Sequence changes in a minibinder against a MarR family regulator

The target was a MarR family transcriptional regulator from Pseudonocardiaceae.

Target sequence: MPAHRESLDQQWREHVDRILLNPARLFVMALLVSPDHYRFGYLCECSGVTKPVMARHVRRLRDAGYVETRRGAYQESWVRITALGHQRFDGHMKAINETVTRAREHGRSVRS

Starting binder sequence: MSSDEETREILREIMKDFEEGFEEFAKDVEEEYEKRMKEAEESGDPEAKAKILVWVLEKIAEYLAFQAKFARKIIRVLMASEE

Here is the predicted structure of the unmutated complex.
């Protein structure tokens, strides 16, 4: 089954994203895909993550080009997903969902 | 509790559960990895480290499955709140 192994290996290399393996960073990206931007404070409120910790995660996403940040009126901070971030999140989600499908098929095969 | 407050509460619970599960998983994998690497170095078996790599790949697959469940929970909550 070399073709199946090569396909999965290619998906992991091309789609599984090490930056999105972190829970907080995946959470932020999941929020940002619809509507595509949120205030920084709202990200903290929804996650329960403190501002210093969230700032570190947002910086990591910004440095990778997945989000951009803007200072609005009255020092308000906004975080917006980029086209690259959208593309990487979608690819990551596709890859991890395929992993779940494979795990379910393996478990049923072992038990039956 | 308002609809928005309920949504934020649910999201915080999902995030807390995922973070705690990640930390426990990472600790367990790190401890077992160190144990297996020590045993491999002491064994002299030239294939021992390759077997550890296979085990690591299995652990990564387990984590990805867990992460997929987490991501689907977040998405379902967001879709329900937006109509």
């Amino acid at each position: 089954m070399p073709a199946h192994r090569e396909s999965l290996d290619q998906q992991w290399r091309e789609h599984v994203d090490r930056i999105l393996l972190n829970p907080a960073r995946l959470f932020v990206m999941a929020l940002l895909v619809s509507p595509d931007h949120y205030r920084f404070g709202y990200l903290c409120e929804c996650s329960g993550v403190t501002k210093p910790v969230m700032a570190r995660h947002v910086r990591r996403l910004r440095d990778a080009g997945y989000v951009e940040t803007r200072r609005g009126a009255y020092q308000e901070s906004w975080v917006r997903i980029t086209a690259l971030g959208h593309q990487r999140f979608d690819g990551h989600m596709k890859a991890i969902n395929e992993t779940v499908t494979r795990a379910r098929e393996h478990g049923r095969s072992v038990r039956s | 509790m308002s609809s928005d407050e309920e949504t934020r509460e649910i999201l915080r619970e999902i995030m807390k559960d995922f973070e705690e599960g990640f930390e426990e998983f990472a600790k367990d994998v790190e401890e077992e990895y160190e144990k297996r690497m020590k045993e491999a170095e002491e064994s002299g078996d030239p294939e021992a480290k390759a077997k550890i790599l296979v085990w690591v790949l299995e652990k990564i697959a387990e984590y990805l499955a867990f992460q997929a469940k987490f991501a689907r929970k977040i998405i379902r909550v967001l879709m329900a709140s937006e109509e």

All structures and binding effects described here were computed, and experiments would be needed to confirm them.

The first variant, R8L+I74T, ranked far lower than the starting binder, which remained the baseline. Binder R8, in the first helix, had rested against target Y42 and C46, while I74, in the second helix, had covered target F27. With a positive charge removed at one site and hydrophobic surface reduced at the other, no reliable bound structure emerged. Either change could have been responsible.

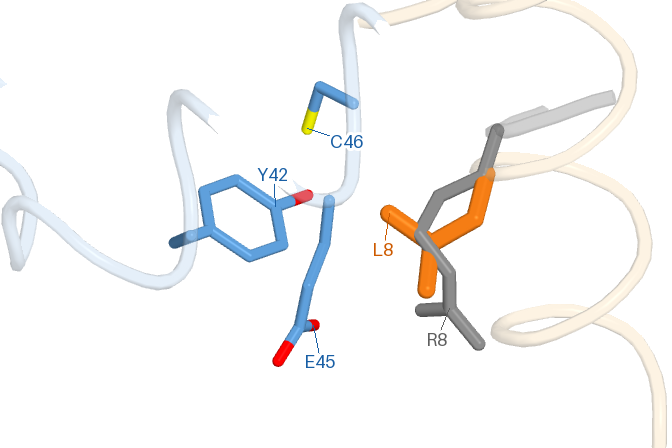
R8L near target Y42, E45 and C46, with the old side chain in gray, the new one in orange and target residues in blue. These views use one predicted model apiece and draw its polar contacts as dashes; the discussion ignores those that don't recur across predictions.

L57A was predicted to bind better and became the baseline. Neither leucine nor alanine at this second-helix position touched the target consistently, so direct contacts did not explain the gain. The smaller side chain may have let the helix settle more comfortably.

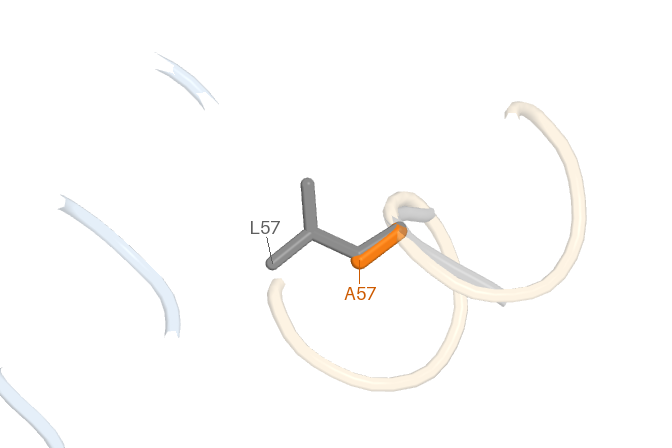
L57A, with the old binder overlaid on the new pose and no target residue near enough to draw.

A50G+L78I left the ranking essentially unchanged and was not kept. Binder position 50 had no lasting contact in either form, and isoleucine at 78 leaned on target L31 as leucine had, consistent with an exchange of similar hydrophobic side chains. Elsewhere, binder I74 reached target A30 and binder R12 lost target S47.

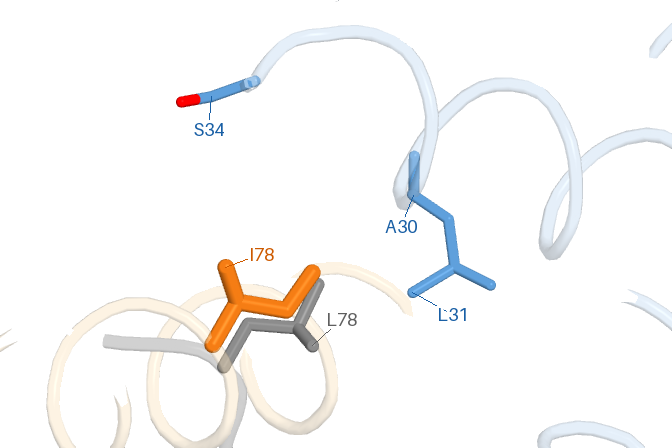
L78I beside target A30, L31 and S34.

R8Y+F22H+L53Y ranked far below the baseline and was dropped. Binder R8 had lain along target Y42, E45 and C46, and binder F22 against target P23, while L53 had no regular partner. The variant could not be placed on the target with confidence. Losing the positive charge near E45 was one possible cause, but the other changes could also have contributed.

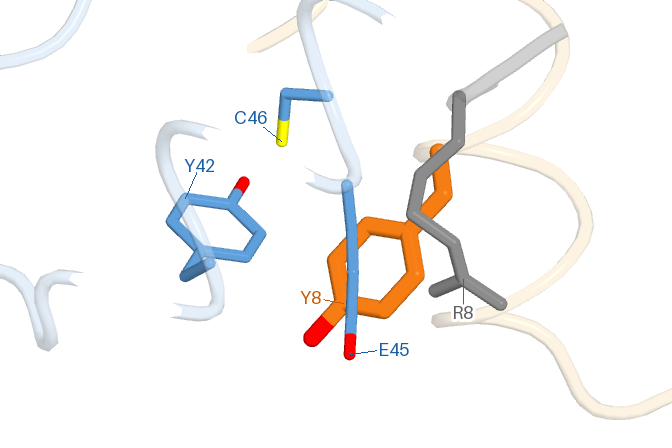
R8Y with target Y42, E45 and C46.

With R8K+F18M, the binder ranked higher, and both changes were carried forward. K8 stayed against target Y42 and C46 and formed a salt bridge with E45, which arginine had only rested against. M18 kept phenylalanine's contacts with target P23 and L26 and added F27, perhaps because its flexible chain fitted that hydrophobic patch more closely. Binder L11, V54 and A61 also reached target L31, H106 and V100, respectively, while binder L64 lost W12 and R72 lost its hydrogen bond to N97. The gain could not be assigned to either change alone.

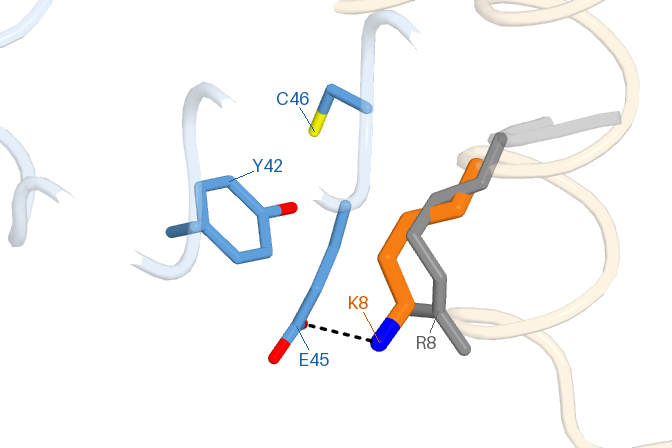
R8K alongside target Y42, E45 and C46.

A61G ranked level with the baseline and was set aside. The alanine methyl group in the binder's second helix had touched target V100, whereas glycine only grazed T99 and V100. That small contact apparently mattered little.

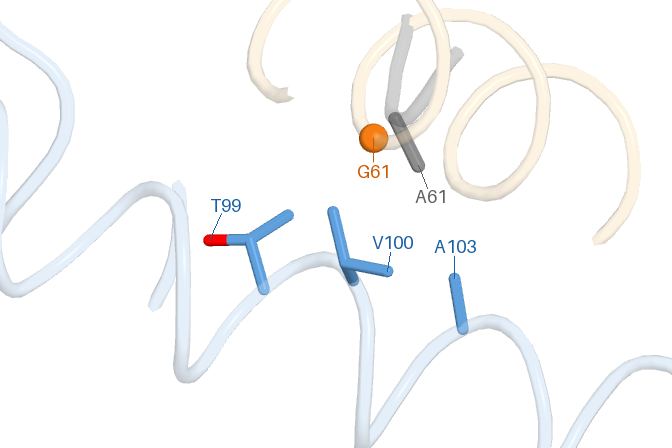
A61G facing target T99, V100 and A103.

M15Q+A68P+L78V was predicted to bind about as well as the baseline and was not adopted. In the first helix, the more polar Q15 kept target F27 and S47 but gave up methionine's contacts with P23 and A24. In the second, P68 added target M93 to I96, and V78 added target P35 to L31. Gains and losses may have cancelled, so none of these changes was shown to be neutral by itself.

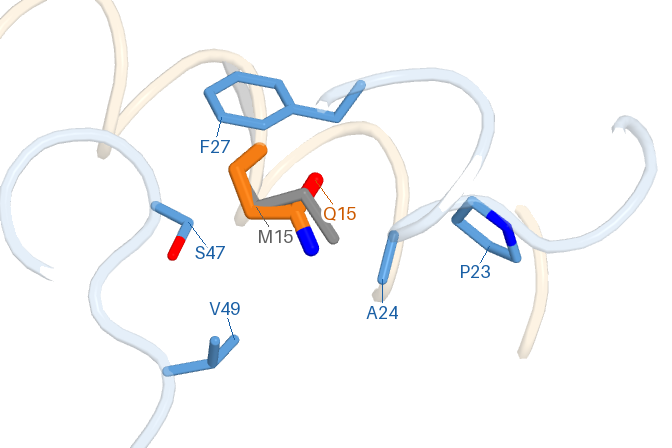
M15Q among target P23, A24, F27, S47 and V49.

L11I was predicted to bind far worse and was discarded. Binder L11 had fitted against target F27, L31 and C46, but isoleucine yielded no dependable complex. The two side chains are equal in size and similarly hydrophobic, which pointed to shape: isoleucine branches next to the backbone and may not have fitted the same space.

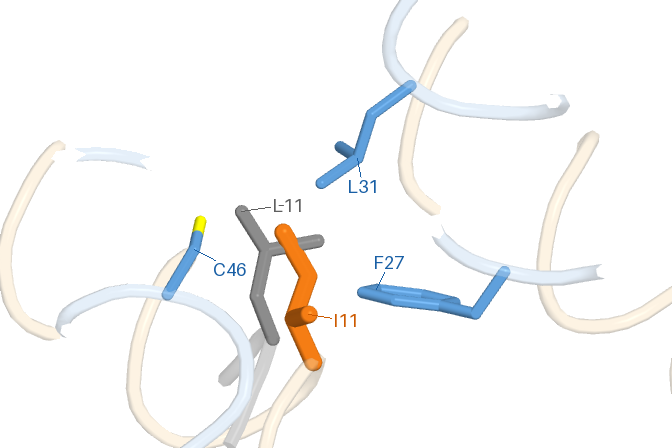
L11I next to target F27, L31 and C46.

Y63F made no real difference to the ranking, and tyrosine was retained. Removing the hydroxyl from this second-helix residue cost a hydrogen bond to the backbone of target L21. The ring still lay against L21 and now also met target W12, while binder F22 gained target L26 and binder Y33 and V56 gained target L8. The extra nonpolar contact may have offset the missing bond.

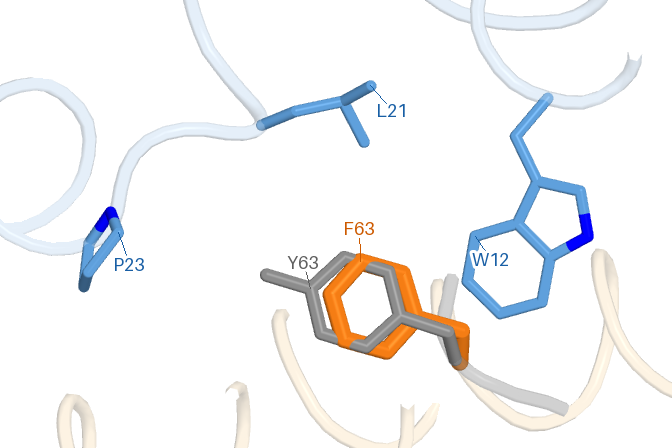
Y63F with target W12, L21 and P23.

M15L ranked higher and became the new baseline. Binder L15 touched the same target residues as methionine: P23, A24, F27 and S47. Leucine is less flexible and favors helices, so it may have filled this largely nonpolar site at a lower cost in mobility. Smaller shifts accompanied it, with binder A57 reaching target A103, R12 losing its packing against target C46, and Q67 losing its packing against target L21.

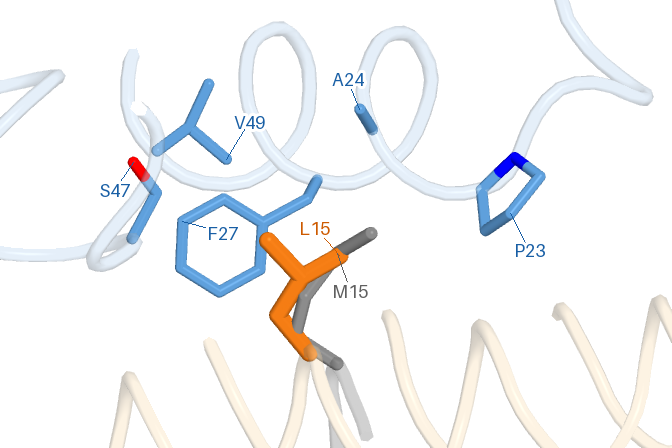
L15 and the methionine it replaced, near target P23, A24, F27, S47 and V49.

A65R ranked lower, so the baseline stood. Alanine in the second helix had only brushed target I96. Arginine pressed against it, while binder V54 lost target G107. A long, charged side chain may have been a poor match for this hydrophobic surface despite the added contact.

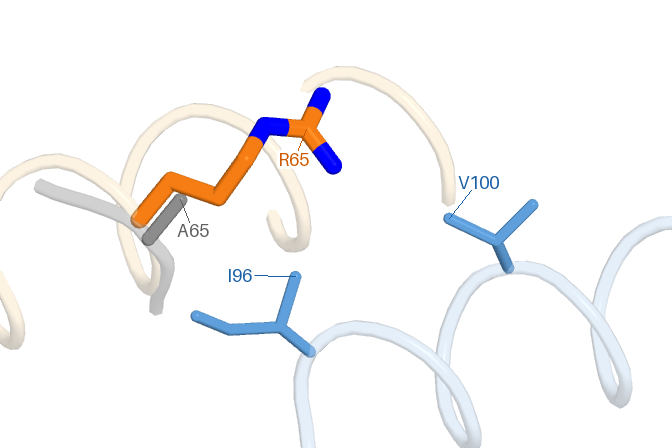
A65R opposite target I96 and V100.

F22Q was predicted to bind worse and was not kept. Glutamine still touched target P23, but lacked the flat aromatic face that often stacks well on a proline ring. Binder M18 also lost target F27, and binder A57 lost W12 and A103, although R12 and Q67 regained their packing on C46 and L21. The phenylalanine may have helped seat the binder beyond its own contact.

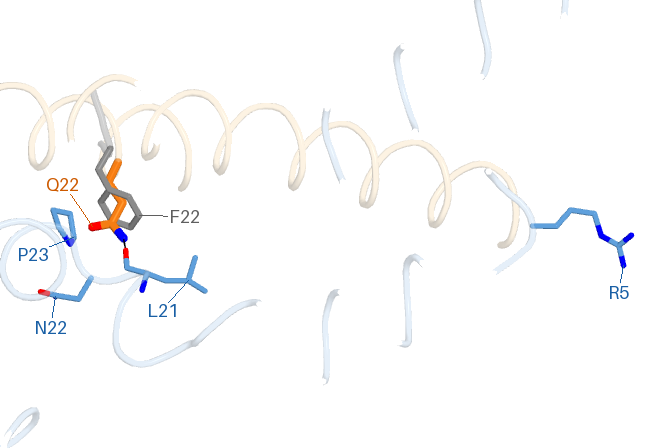
F22Q near target R5, L21, N22 and P23.

E30R+E47P ranked far lower and was dropped. Binder position 30 had no persistent target contact with either charge, and position 47 lost only a marginal touch on target V110. Binder A57 again separated from target W12 and A103. These differences hardly explained so large a fall. Proline in the second helix or the charge reversal in the first may have disturbed the binder itself.

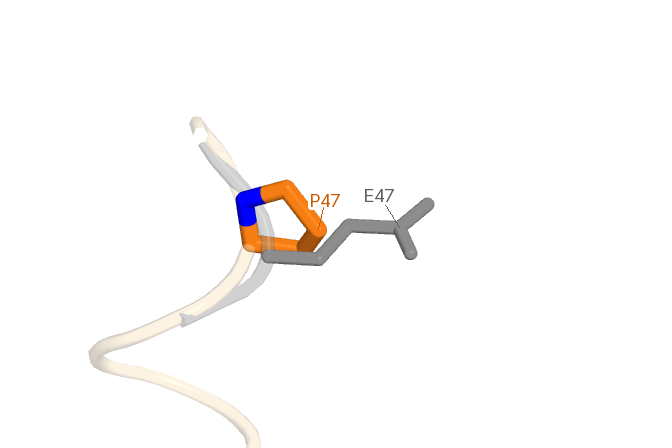
E47P, with the old binder superimposed on the new pose and no target residue within drawing range.

L53E+I75A+L78Q was predicted to bind better, and all three changes entered the baseline. Binder L78 had simply rested on target L31. Q78 kept that contact and used its amide to hydrogen-bond with the backbone of target L31 and S34 and with Y38. E53 gave up faint contacts with target W12 and H106, and A75 a faint one with A30, while binder V54 and A57 lost G107 and A103. The new hydrogen bonds offered the most plausible explanation, although L78Q was not tested alone.

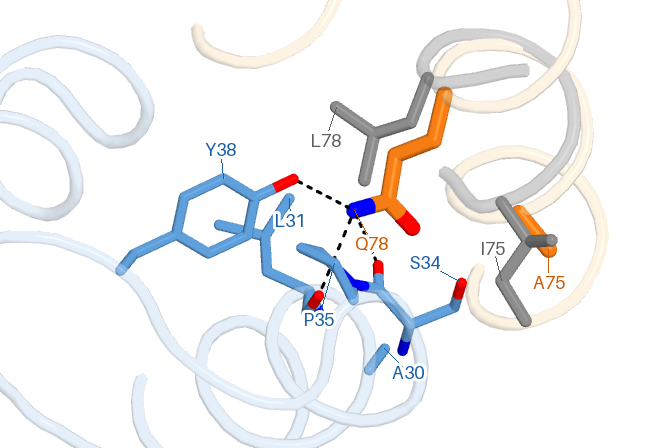
L78Q and I75A with target A30, L31, S34, P35 and Y38.

For I60T+E62D+E82N, the ranking held roughly steady, and the baseline was retained. Binder T60 lay against target W12 as isoleucine had, suggesting that a smaller branched side chain could serve there. Binder positions 62 and 82 had no sustained target contact before or after.

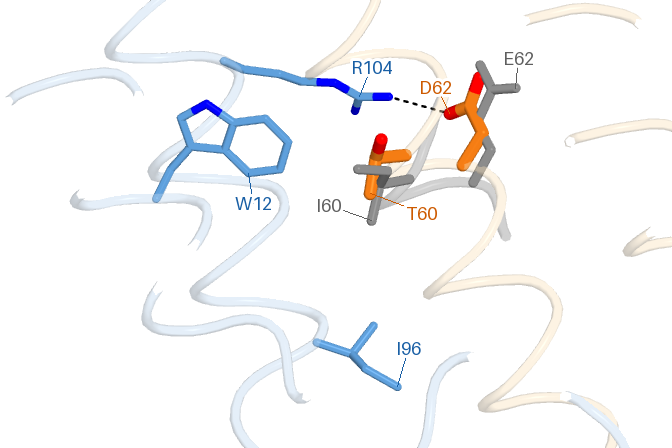
I60T and E62D shown with target W12, I96 and R104.

L64P ranked lower and was set aside. Proline touched the same target residues as leucine, V16, H92 and I96, but neighboring binder Y63 lost its hydrogen bond to the backbone of target L21. Binder F22, F25 and E30 picked up target L21, W12 and L8, respectively. Because proline cannot donate a backbone hydrogen bond, it may have distorted the second helix and shifted the binder.

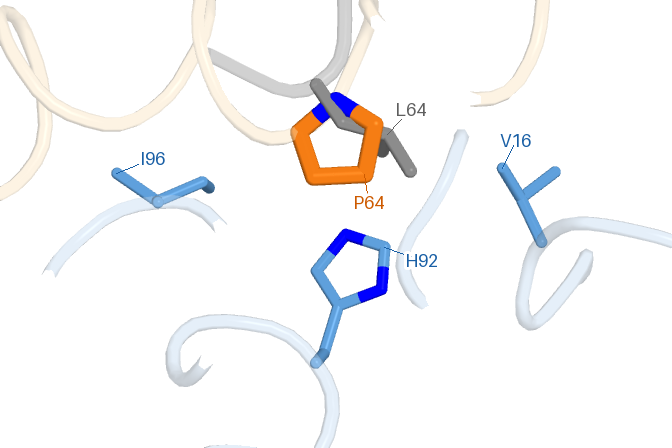
L64P by target V16, H92 and I96, with the old binder overlaid on the new pose.

Q67L+M79A was predicted to bind far worse, leaving the baseline in place. Binder Q67 had hydrogen-bonded to the backbone of target L20 and L21 and to H92, while also touching L26. Leucine lay against L21 and L26 but could make none of those bonds. Binder position 79 had no regular target contact in either form, so leaving those polar groups without a partner was the likelier cause, though the changes were not separated.

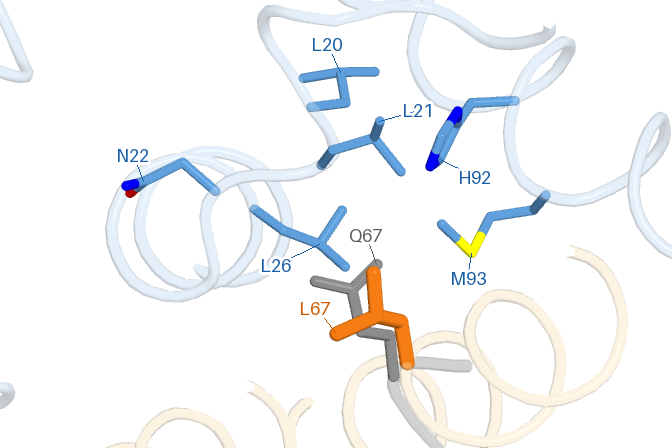
Q67L among target L20, L21, N22, L26, H92 and M93.

A65Q ranked about the same as the baseline and was not carried forward. Binder A65 had no consistent contact in this background, and glutamine reached target I96 without benefit. Arginine had touched the same residue and ranked lower in an earlier background, which suggested that its charge or greater length had been the problem.

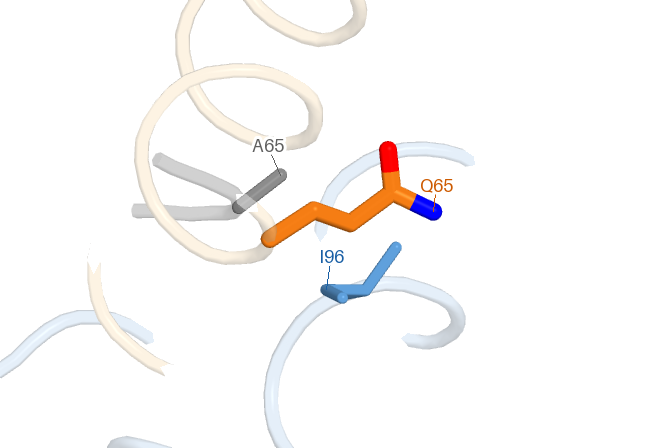
A65Q beside target I96.

The best design overall combined R8K, M15L, F18M, L53E, L57A, I75A and L78Q. It ranked far higher than the starting binder, and its interface was predicted with confidence.

Final binder sequence: MSSDEETKEILREILKDMEEGFEEFAKDVEEEYEKRMKEAEESGDPEAKAKIEVWVAEKIAEYLAFQAKFARKIARVQMASEE

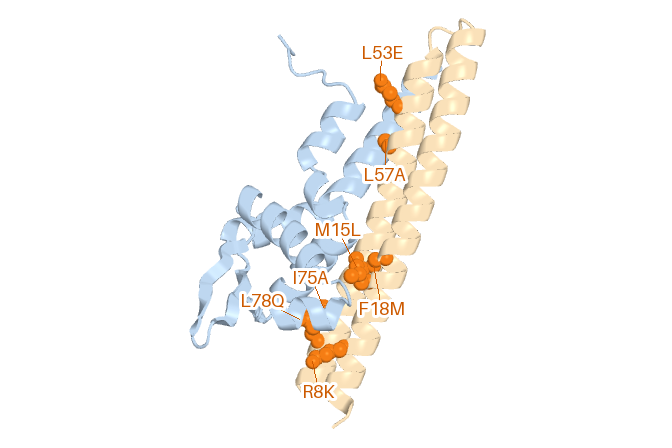
The whole final complex, with the target in pale blue, the binder in pale orange and side chains that differ from the start as orange spheres.

On the binder's first helix, the predictions favored well-fitting hydrophobic side chains over the target surface formed by P23, A24, L26, F27, L31 and C46. Single changes supported leucine at 11, leucine at 15 and phenylalanine at 22. Methionine at 18 arrived together with lysine at 8, which paired with target E45. Binder R12 held the target backbone at E45 and C46 through hydrogen bonds.

On the second helix, the predictions favored nonpolar contacts interspersed with amides that could reach the target backbone. Binder A57 and I60 met target W12, Y63 met L21, L64 covered V16, H92 and I96, and I74 covered F27, A30 and L31. Glutamine at 67 bonded to target L20, L21 and H92, and glutamine at 78 to L31, S34 and Y38, while binder E58 formed a salt bridge with target R104. Alanine was preferred to leucine at 57, whereas positions 60, 61 and 63 tolerated modest changes.

The predictions argued against isoleucine at 11, glutamine at 22, proline at 64 and arginine at 65. Removing the positive charge at 8, replacing the amide at 67 with leucine and placing proline at 47 also looked best avoided, although each was seen only alongside other changes. Overall, the modelled target favored matching side-chain shape and satisfied hydrogen-bond partners over added contact alone.